# Tuning a minibinder against the pilus assembly protein CpaE

The target, CpaE (possibly a single domain of it): MLTVATAQALAAAGILWQPVAGDRFTITQDELSGQVFWISDLTIEVHHYQDQTVLGFNGTTEWALDSVPLDVALWLPREDQLRELIGDRLQSLRRTEAGWEVGVETGGEAAAYLREEVEEAYAAALLALATPDPPPDAPRTEPPSGASS

The starting minibinder, 93 residues long: SRLRERIAKYRDNILGVFSYLLERHPDDPEIQEFLAAHEQSVLDGLKDIAELVGDGDVDEAKRLYRILVISTNNSLSRFILETGDDGVPFYNQ

Backbone model:
Amino acid sequence: MLTVATAQALAAAGILWQPVAGDRFTITQDELSGQVFWISDLTIEVHHYQDQTVLGFNGTTEWALDSVPLDVALWLPREDQLRELIGDRLQSLRRTEAGWEVGVETGGEAAAYLREEVEEAYAAALLALATPDPPPDAPRTEPPSGASS
Amino acid sequence: SRLRERIAKYRDNILGVFSYLLERHPDDPEIQEFLAAHEQSVLDGLKDIAELVGDGDVDEAKRLYRILVISTNNSLSRFILETGDDGVPFYNQ
Repeated sequence: MLTVATAQALAAAGILWQPVAGDRFTITQDELSGQVFWISDLTIEVHHYQDQTVLGFNGTTEWALDSVPLDVALWLPREDQLRELIGDRLQSLRRTEAGWEVGVETGGEAAAYLREEVEEAYAAALLALATPDPPPDAPRTEPPSGASS
Repeated sequence: SRLRERIAKYRDNILGVFSYLLERHPDDPEIQEFLAAHEQSVLDGLKDIAELVGDGDVDEAKRLYRILVISTNNSLSRFILETGDDGVPFYNQ
């Protein structure tokens, strides 16, 4: 599962969450922090209003007592969701001795991101795609940030 | 506010969810025991909250209601995902 720090970096990079059933999230504020939540149509519902989205825990969002605004919820994307967000820019997934390597194409150039956890490797690749790239002389198989992990 | 009405609504909703989950696992005695015990714990908690409302301890009742509802629904969400029950949305769709 992604770390909170990595999930925060994804949000800060502008990766938008459109919550649906089966999604994982955490709440970053108050006494609910440190827990992992799952959206389920039976138990936790998504409600869209004109200028906000609210997660309801009792079939409605009429009361703040049994609802949570989406802006205090932090998406913890799954491997398949991270892969879908990378989309056609995904080049490869490889198992190595040091972990998982995710290869992506950006601006016609290859880059690779190695992490022990596969979701972290996908997230590193996605973060690189979501932020401005360095000049094109970056290594094809070792990303600048992942060489020492 | 209308906390008694919310307690009654939640009780009816959550009993429906427990009933649905129990029916999906009729031949698993560990799951049956787990769900029945958690259902009873929720009912006991709601009874305690309703007593606080009747005693005029409305702020404490609201605090405990929020904790119970959010934690119970998250626990059931985890159960649904772990058992594969999340593919049956007809109750809420």

The site on CpaE is a mix of strands and loops. Its strands supply the aromatic residues F37 and W38, while its loops supply greasy side chains such as L32, L42, F57, W63 and L65, along with polar ones such as T43, N58 and D66. The binder meets this surface mainly with its first and third helices.

All structures and outcomes here come from prediction, and no affinity has been measured. Each mutant is built on and compared with the working design, the best sequence so far.

## 1. V69F

Changing V to F at position 69, in the binder's third helix, is expected to reduce affinity. Valine rests against the target's F57. With phenylalanine, the complex cannot be modelled with confidence, so there are no new contacts to inspect. The ring may simply be too large for the space. Valine stays.

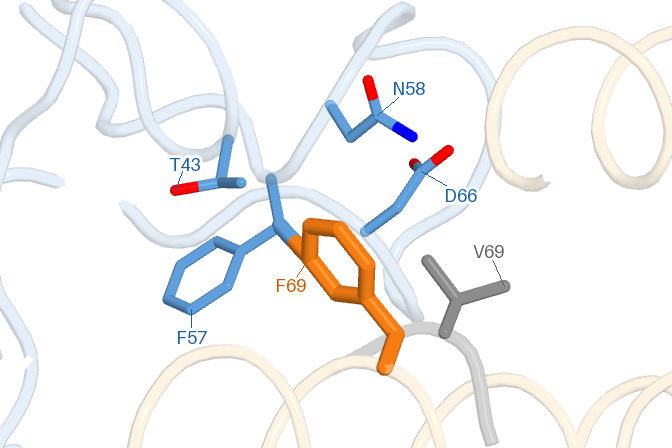
V69F near the target's T43, F57, N58 and D66, with the old side chain in gray, the new one in orange and target residues in blue. These views use one predicted model apiece and draw its polar contacts as dashes; the text counts only contacts that most of the models share.

## 2. I70F

Next door, I to F at position 70 is expected to enhance affinity greatly. Isoleucine touches the target's L32, F37 and F57. Phenylalanine keeps those partners and also reaches I27, D66, S67 and V68, although the binder's N92 stops leaning on the target's D41. The ring appears to fill a largely hydrophobic pocket that isoleucine only partly occupies. F70 joins the working design.

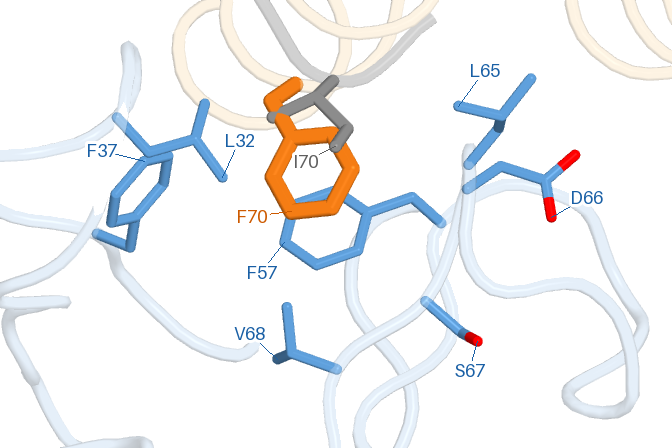
I70F among the target's L32, F37, F57, L65, D66, S67 and V68.

## 3. R2A

R to A at position 2, at the start of the first helix, is predicted to be harmless. The long arginine lies against the target's W63, which alanine only grazes. Meanwhile, the binder's K9 gains a hydrogen bond to the backbone of the target's N58. With no net benefit, the mutation is left behind.

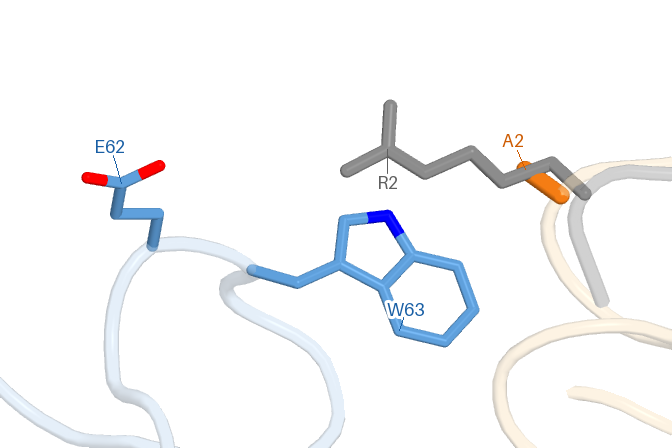
R2A beside the target's E62 and W63.

## 4. R2S

With R to S at position 2, predicted affinity is about the same. Serine hardly reaches the target's W63, and the binder's L3 loses touch with that ring too. Elsewhere, the binder's N13 bonds to the target's N58 backbone, and its N74 meets the target's I44. Since two small replacements are tolerated, the arginine probably contributes little, though it remains in place.

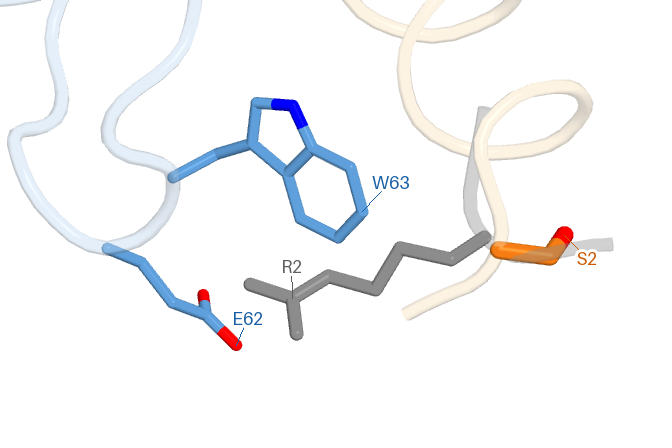
R2S beside the target's E62 and W63.

## 5. S77G

S to G at position 77, in the third helix, is predicted to be harmful. Serine nestles against the target's W38 and hydrogen bonds to both the W38 backbone and T43. Glycine has no hydroxyl and makes only faint contact. The binder's neighboring N73 and N74 also lose their bonds to the backbones of T43 and W38, respectively, which suggests that serine supports a wider polar network. It is kept.

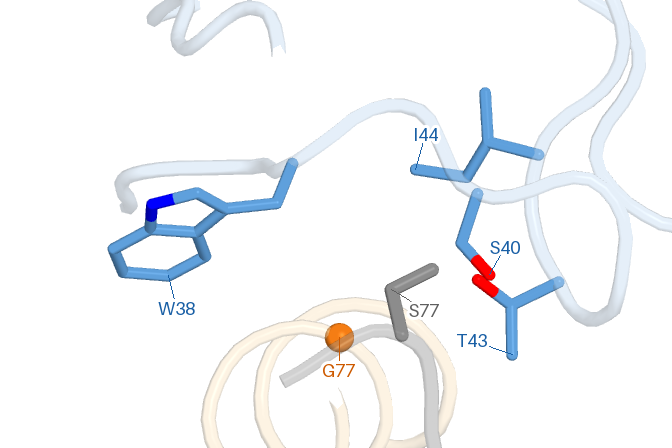
S77G with the target's W38, S40, T43 and I44.

## 6. Y65H

Swapping Y to H at position 65, also in the third helix, is expected to reduce affinity sharply. Tyrosine hydrogen bonds to the target's N58 and D66 while lying against W63, L65 and D66. Histidine merely brushes L65, and the binder's N13 and R66 lose hydrogen bonds as well. The shorter ring apparently cannot span the distance to tyrosine's polar partners, and Y65 stays.

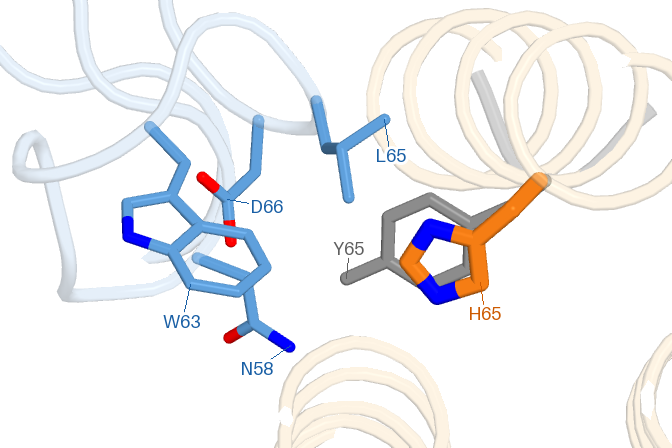
Y65H with the target's N58, W63, L65 and D66.

## 7. R6Y

In the first helix, R to Y at position 6 is predicted to be harmless. Arginine leans on the target's W63 and forms a salt bridge with D66, whereas tyrosine only skims N58, E62 and D66. The binder's N13 picks up a bond to the N58 backbone, but the contacts do not clearly explain why losing the salt bridge costs so little. The working design is unchanged.

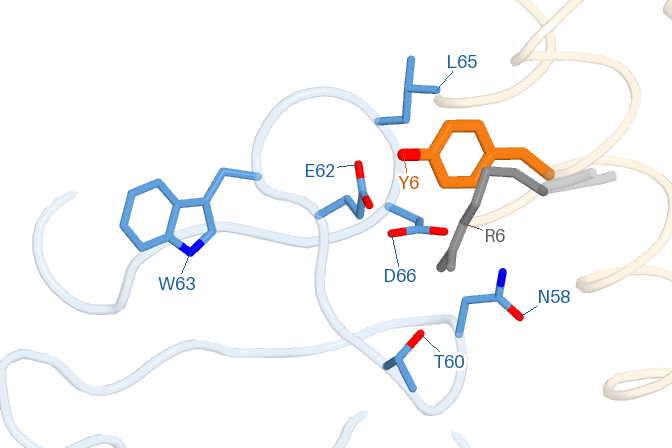
R6Y near the target's N58, T60, E62, W63, L65 and D66.

## 8. S77M

S to M at position 77 is predicted to be very harmful. Methionine presses against the target's W38 and S40 but makes none of serine's hydrogen bonds. The binder's N74 loses its bond to the W38 backbone, and its R78 and L81 lose contacts too. A long nonpolar side chain seems to unsettle this stretch of the interface, so serine remains.

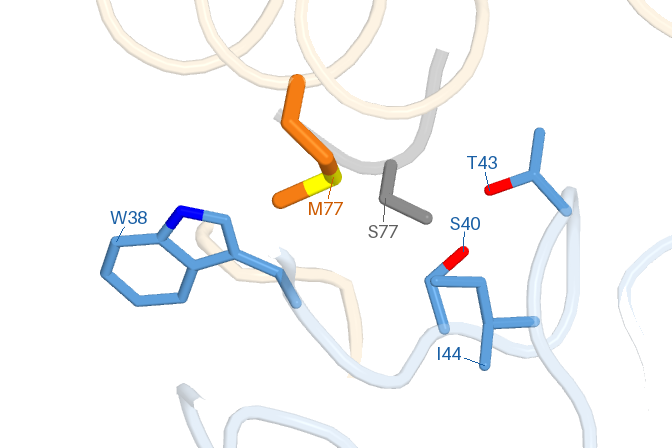
S77M with the target's W38, S40, T43 and I44.

## 9. R78Q

One residue along, R to Q at position 78 leaves predicted affinity essentially unchanged. Both side chains lie against the target's W38, and in the mutant the binder's K9 gains a hydrogen bond to the target's T60. Positive charge looks unnecessary at position 78, perhaps because glutamine's methylene groups can cover the ring too. The mutation is not adopted.

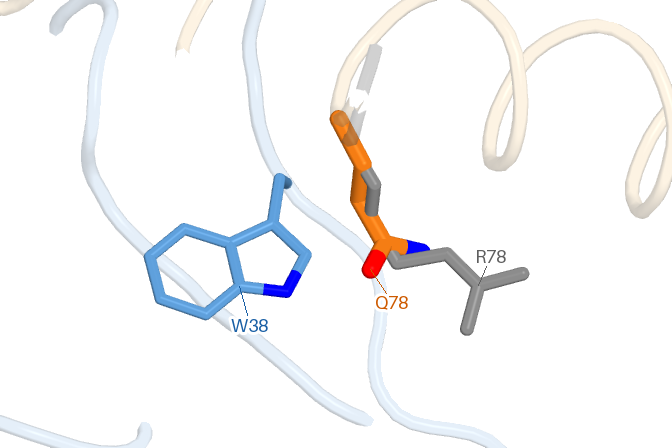
R78Q beside the target's W38.

## 10. R6K

The mutation R to K at position 6 is predicted to be harmless. Lysine preserves the salt bridge to the target's D66 but gives up arginine's contact with W63. Together with the tyrosine mutant, this suggests that the position accepts quite different large side chains. Arginine carries on.

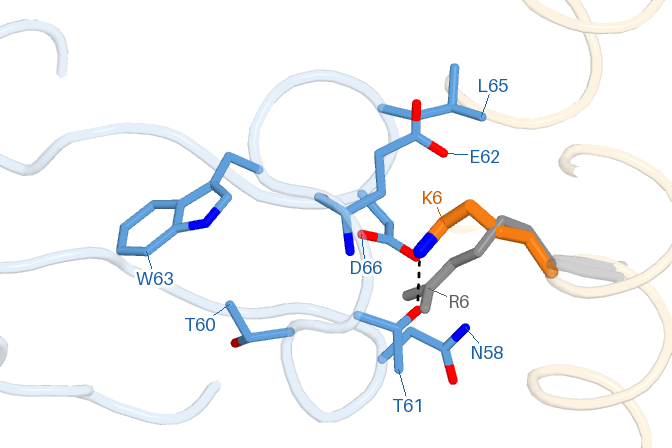
R6K near the target's N58, T60, E62, W63 and D66.

## 11. L81F

Farther along the third helix, L to F at position 81 is expected to reduce affinity substantially. Leucine fits against both G22 and W38 of the target, while phenylalanine retains only W38. A flat, rigid ring may match this corner less well than a branched aliphatic chain, though that modest change in contacts hardly accounts for so large an effect. Leucine is retained.

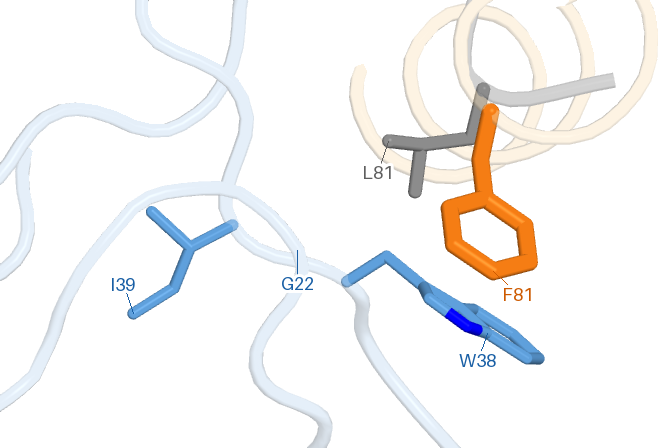
L81F with the target's G22, W38 and I39.

## 12. S77L

A large drop in affinity is expected from S to L at position 77. Leucine trades serine's hydrogen bonds for nonpolar contact with the target's W38 and I44. As with glycine, the binder's N73 and N74 lose their bonds to the target's T43 and W38 backbones. New contacts from the binder's V17 to the target's L42 and T43 evidently fail to compensate, and the mutation is dropped.

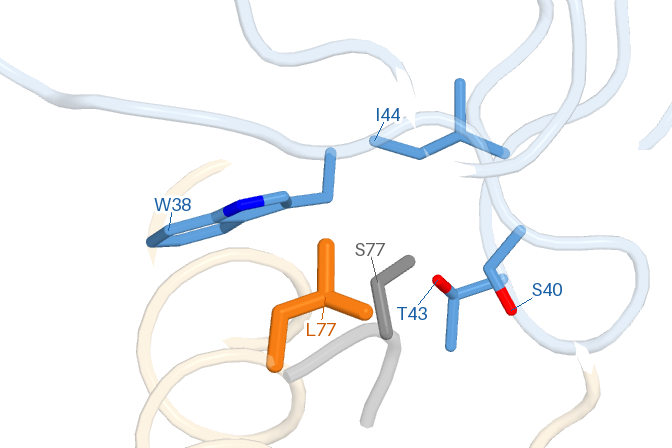
S77L with the target's W38, S40, T43 and I44.

## 13. S71T

S to T at position 71, in the third helix, is predicted to be helpful. Serine has no consistent contact with the target, and threonine just grazes Q35. Its extra methyl group might improve the local fit, but so light a touch does not really explain the gain. T71 joins F70 in the working design.

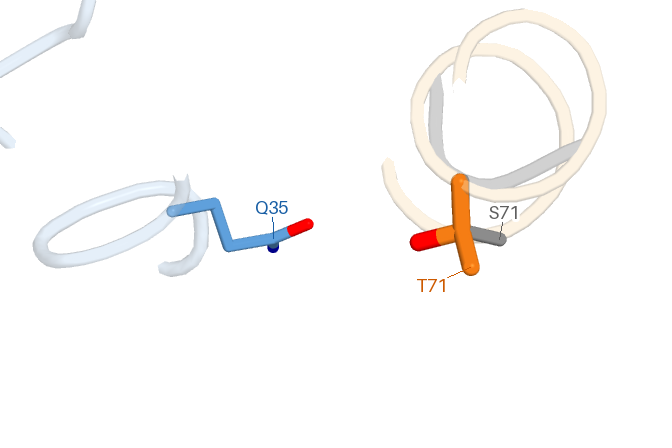
S71T beside the target's Q35.

## 14. R78I

R to I at position 78 is predicted to be harmless. Isoleucine rests on the target's W38, as arginine does. Charged, neutral polar and hydrophobic side chains have now all served here, which suggests that covering the tryptophan is the main job. Lacking an advantage, isoleucine is not carried forward.

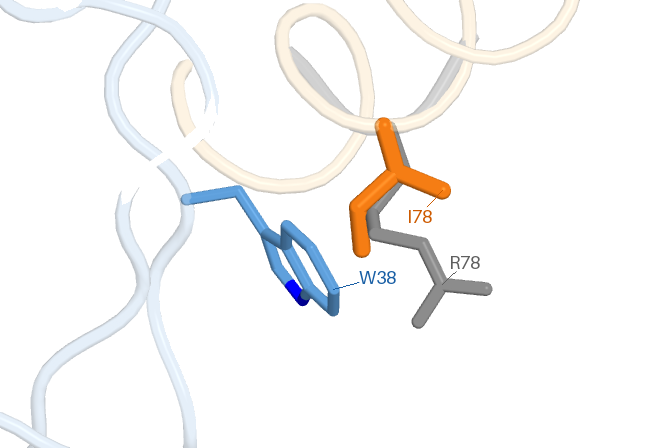
R78I beside the target's W38.

## 15. R78D

Changing R to D at position 78 is expected to reduce affinity markedly. Aspartate scarcely reaches the target's W38, and the binder's R6 loses its hydrogen bond to the target's T60. A short, negatively charged side chain offers little nonpolar surface to the ring, and its charge may also be unwelcome on this acidic target. Arginine stays.

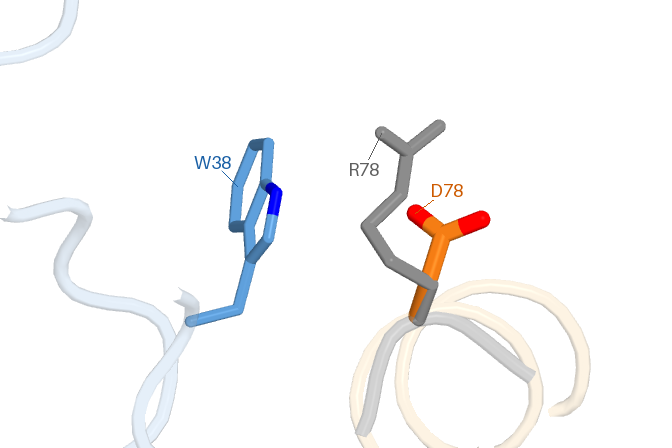
R78D beside the target's W38.

## 16. F70I

F to I at position 70, which restores the starting residue, is predicted to be very harmful. Isoleucine still meets the target's L32, F37 and F57 but falls short of I27, D66, S67 and V68. A new salt bridge between the binder's R63 and the target's E31 does not make up the difference. The ring's predicted advantage therefore holds with T71 present, and F70 remains.

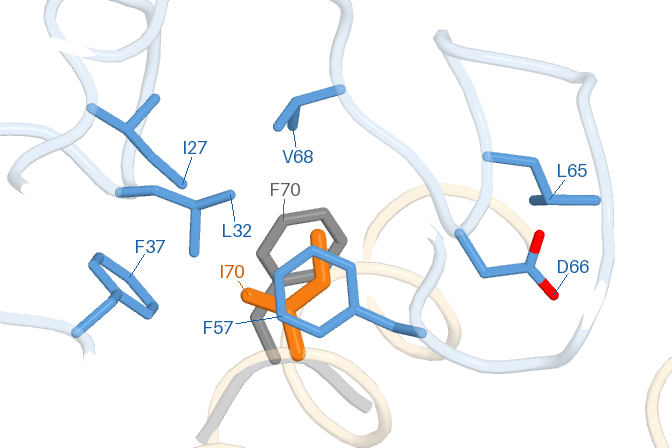
F70I among the target's I27, L32, F37, F57, L65, D66 and V68.

## 17. S77T

S to T at position 77 is expected to reduce affinity greatly. Threonine keeps the hydrogen bond to the target's T43 and touches W38 and S40, but loses the bond to the W38 backbone. Its methyl group may keep the hydroxyl from sitting where serine's does. Every replacement tried here lacks that backbone bond, making it a likely reason for serine's advantage. S77 is kept.

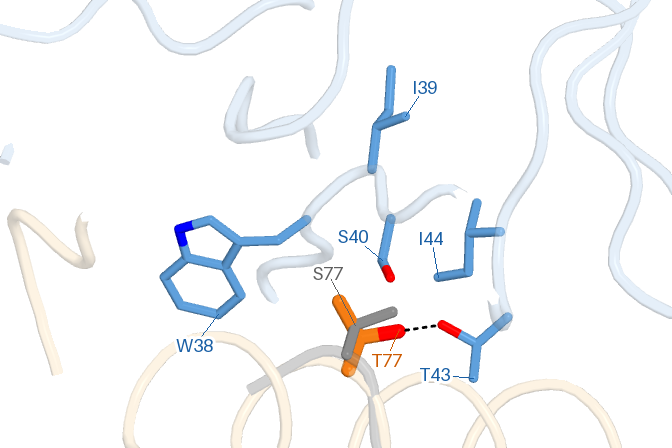
S77T with the target's W38, I39, S40, T43 and I44.

## 18. R6S

R to S at position 6 is predicted to be harmful. In the current working design, arginine hydrogen bonds to the target's N58 and T60, lies against W63 and pairs with D66. Serine makes no lasting contact, and the binder's Y65 loses its own bonds to N58 and D66. Since tyrosine and lysine are tolerated in the earlier working design, size may matter more than charge, perhaps by helping to hold Y65 in place. Arginine is retained.

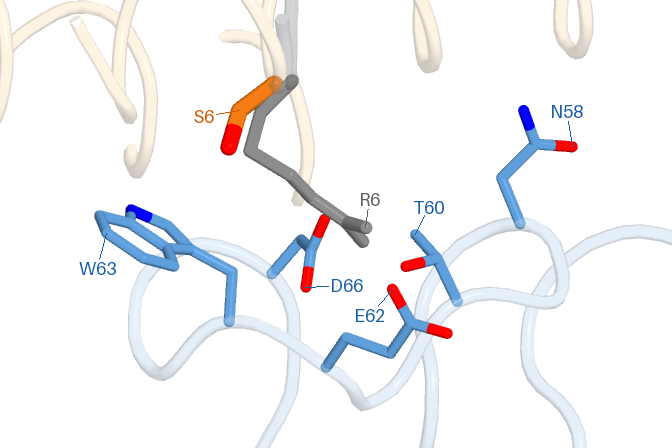
R6S near the target's N58, T60, E62, W63 and D66.

## What CpaE wants from a binder

The best design carries I to F at position 70 and S to T at position 71. It is expected to bind far more strongly than the starting design, and its interface is modelled with confidence.

Its sequence: SRLRERIAKYRDNILGVFSYLLERHPDDPEIQEFLAAHEQSVLDGLKDIAELVGDGDVDEAKRLYRILVFTTNNSLSRFILETGDDGVPFYNQ

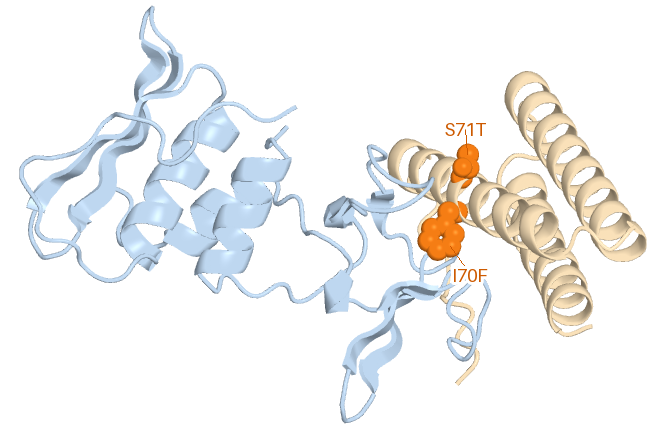
The final complex, with the target in pale blue, the binder in pale orange and the side chains that differ from the start as orange spheres.

The predictions favor an interface carried by the binder's third helix. Position 70 does best with an aromatic ring in the pocket lined by the target's I27, L32, F37, F57 and V68. Position 65 favors tyrosine, which reaches the target's N58 and D66. Position 77 favors serine, whose small hydroxyl-bearing side chain bonds to the target's W38 backbone and T43. The binder's N73 and N74 add nearby bonds to the target backbone, though neither is tested by mutation. Threonine is preferred to serine at 71, for reasons that remain unclear.

Other positions allow more freedom. Position 78 accepts arginine, glutamine or isoleucine against the target's W38, position 6 accepts arginine, lysine or tyrosine, and position 2 tolerates small residues.

The predictions argue against phenylalanine in place of the binder's V69 or L81, against shortening to serine at 6, histidine at 65 or aspartate at 78, and against either removing or enlarging the side chain of S77.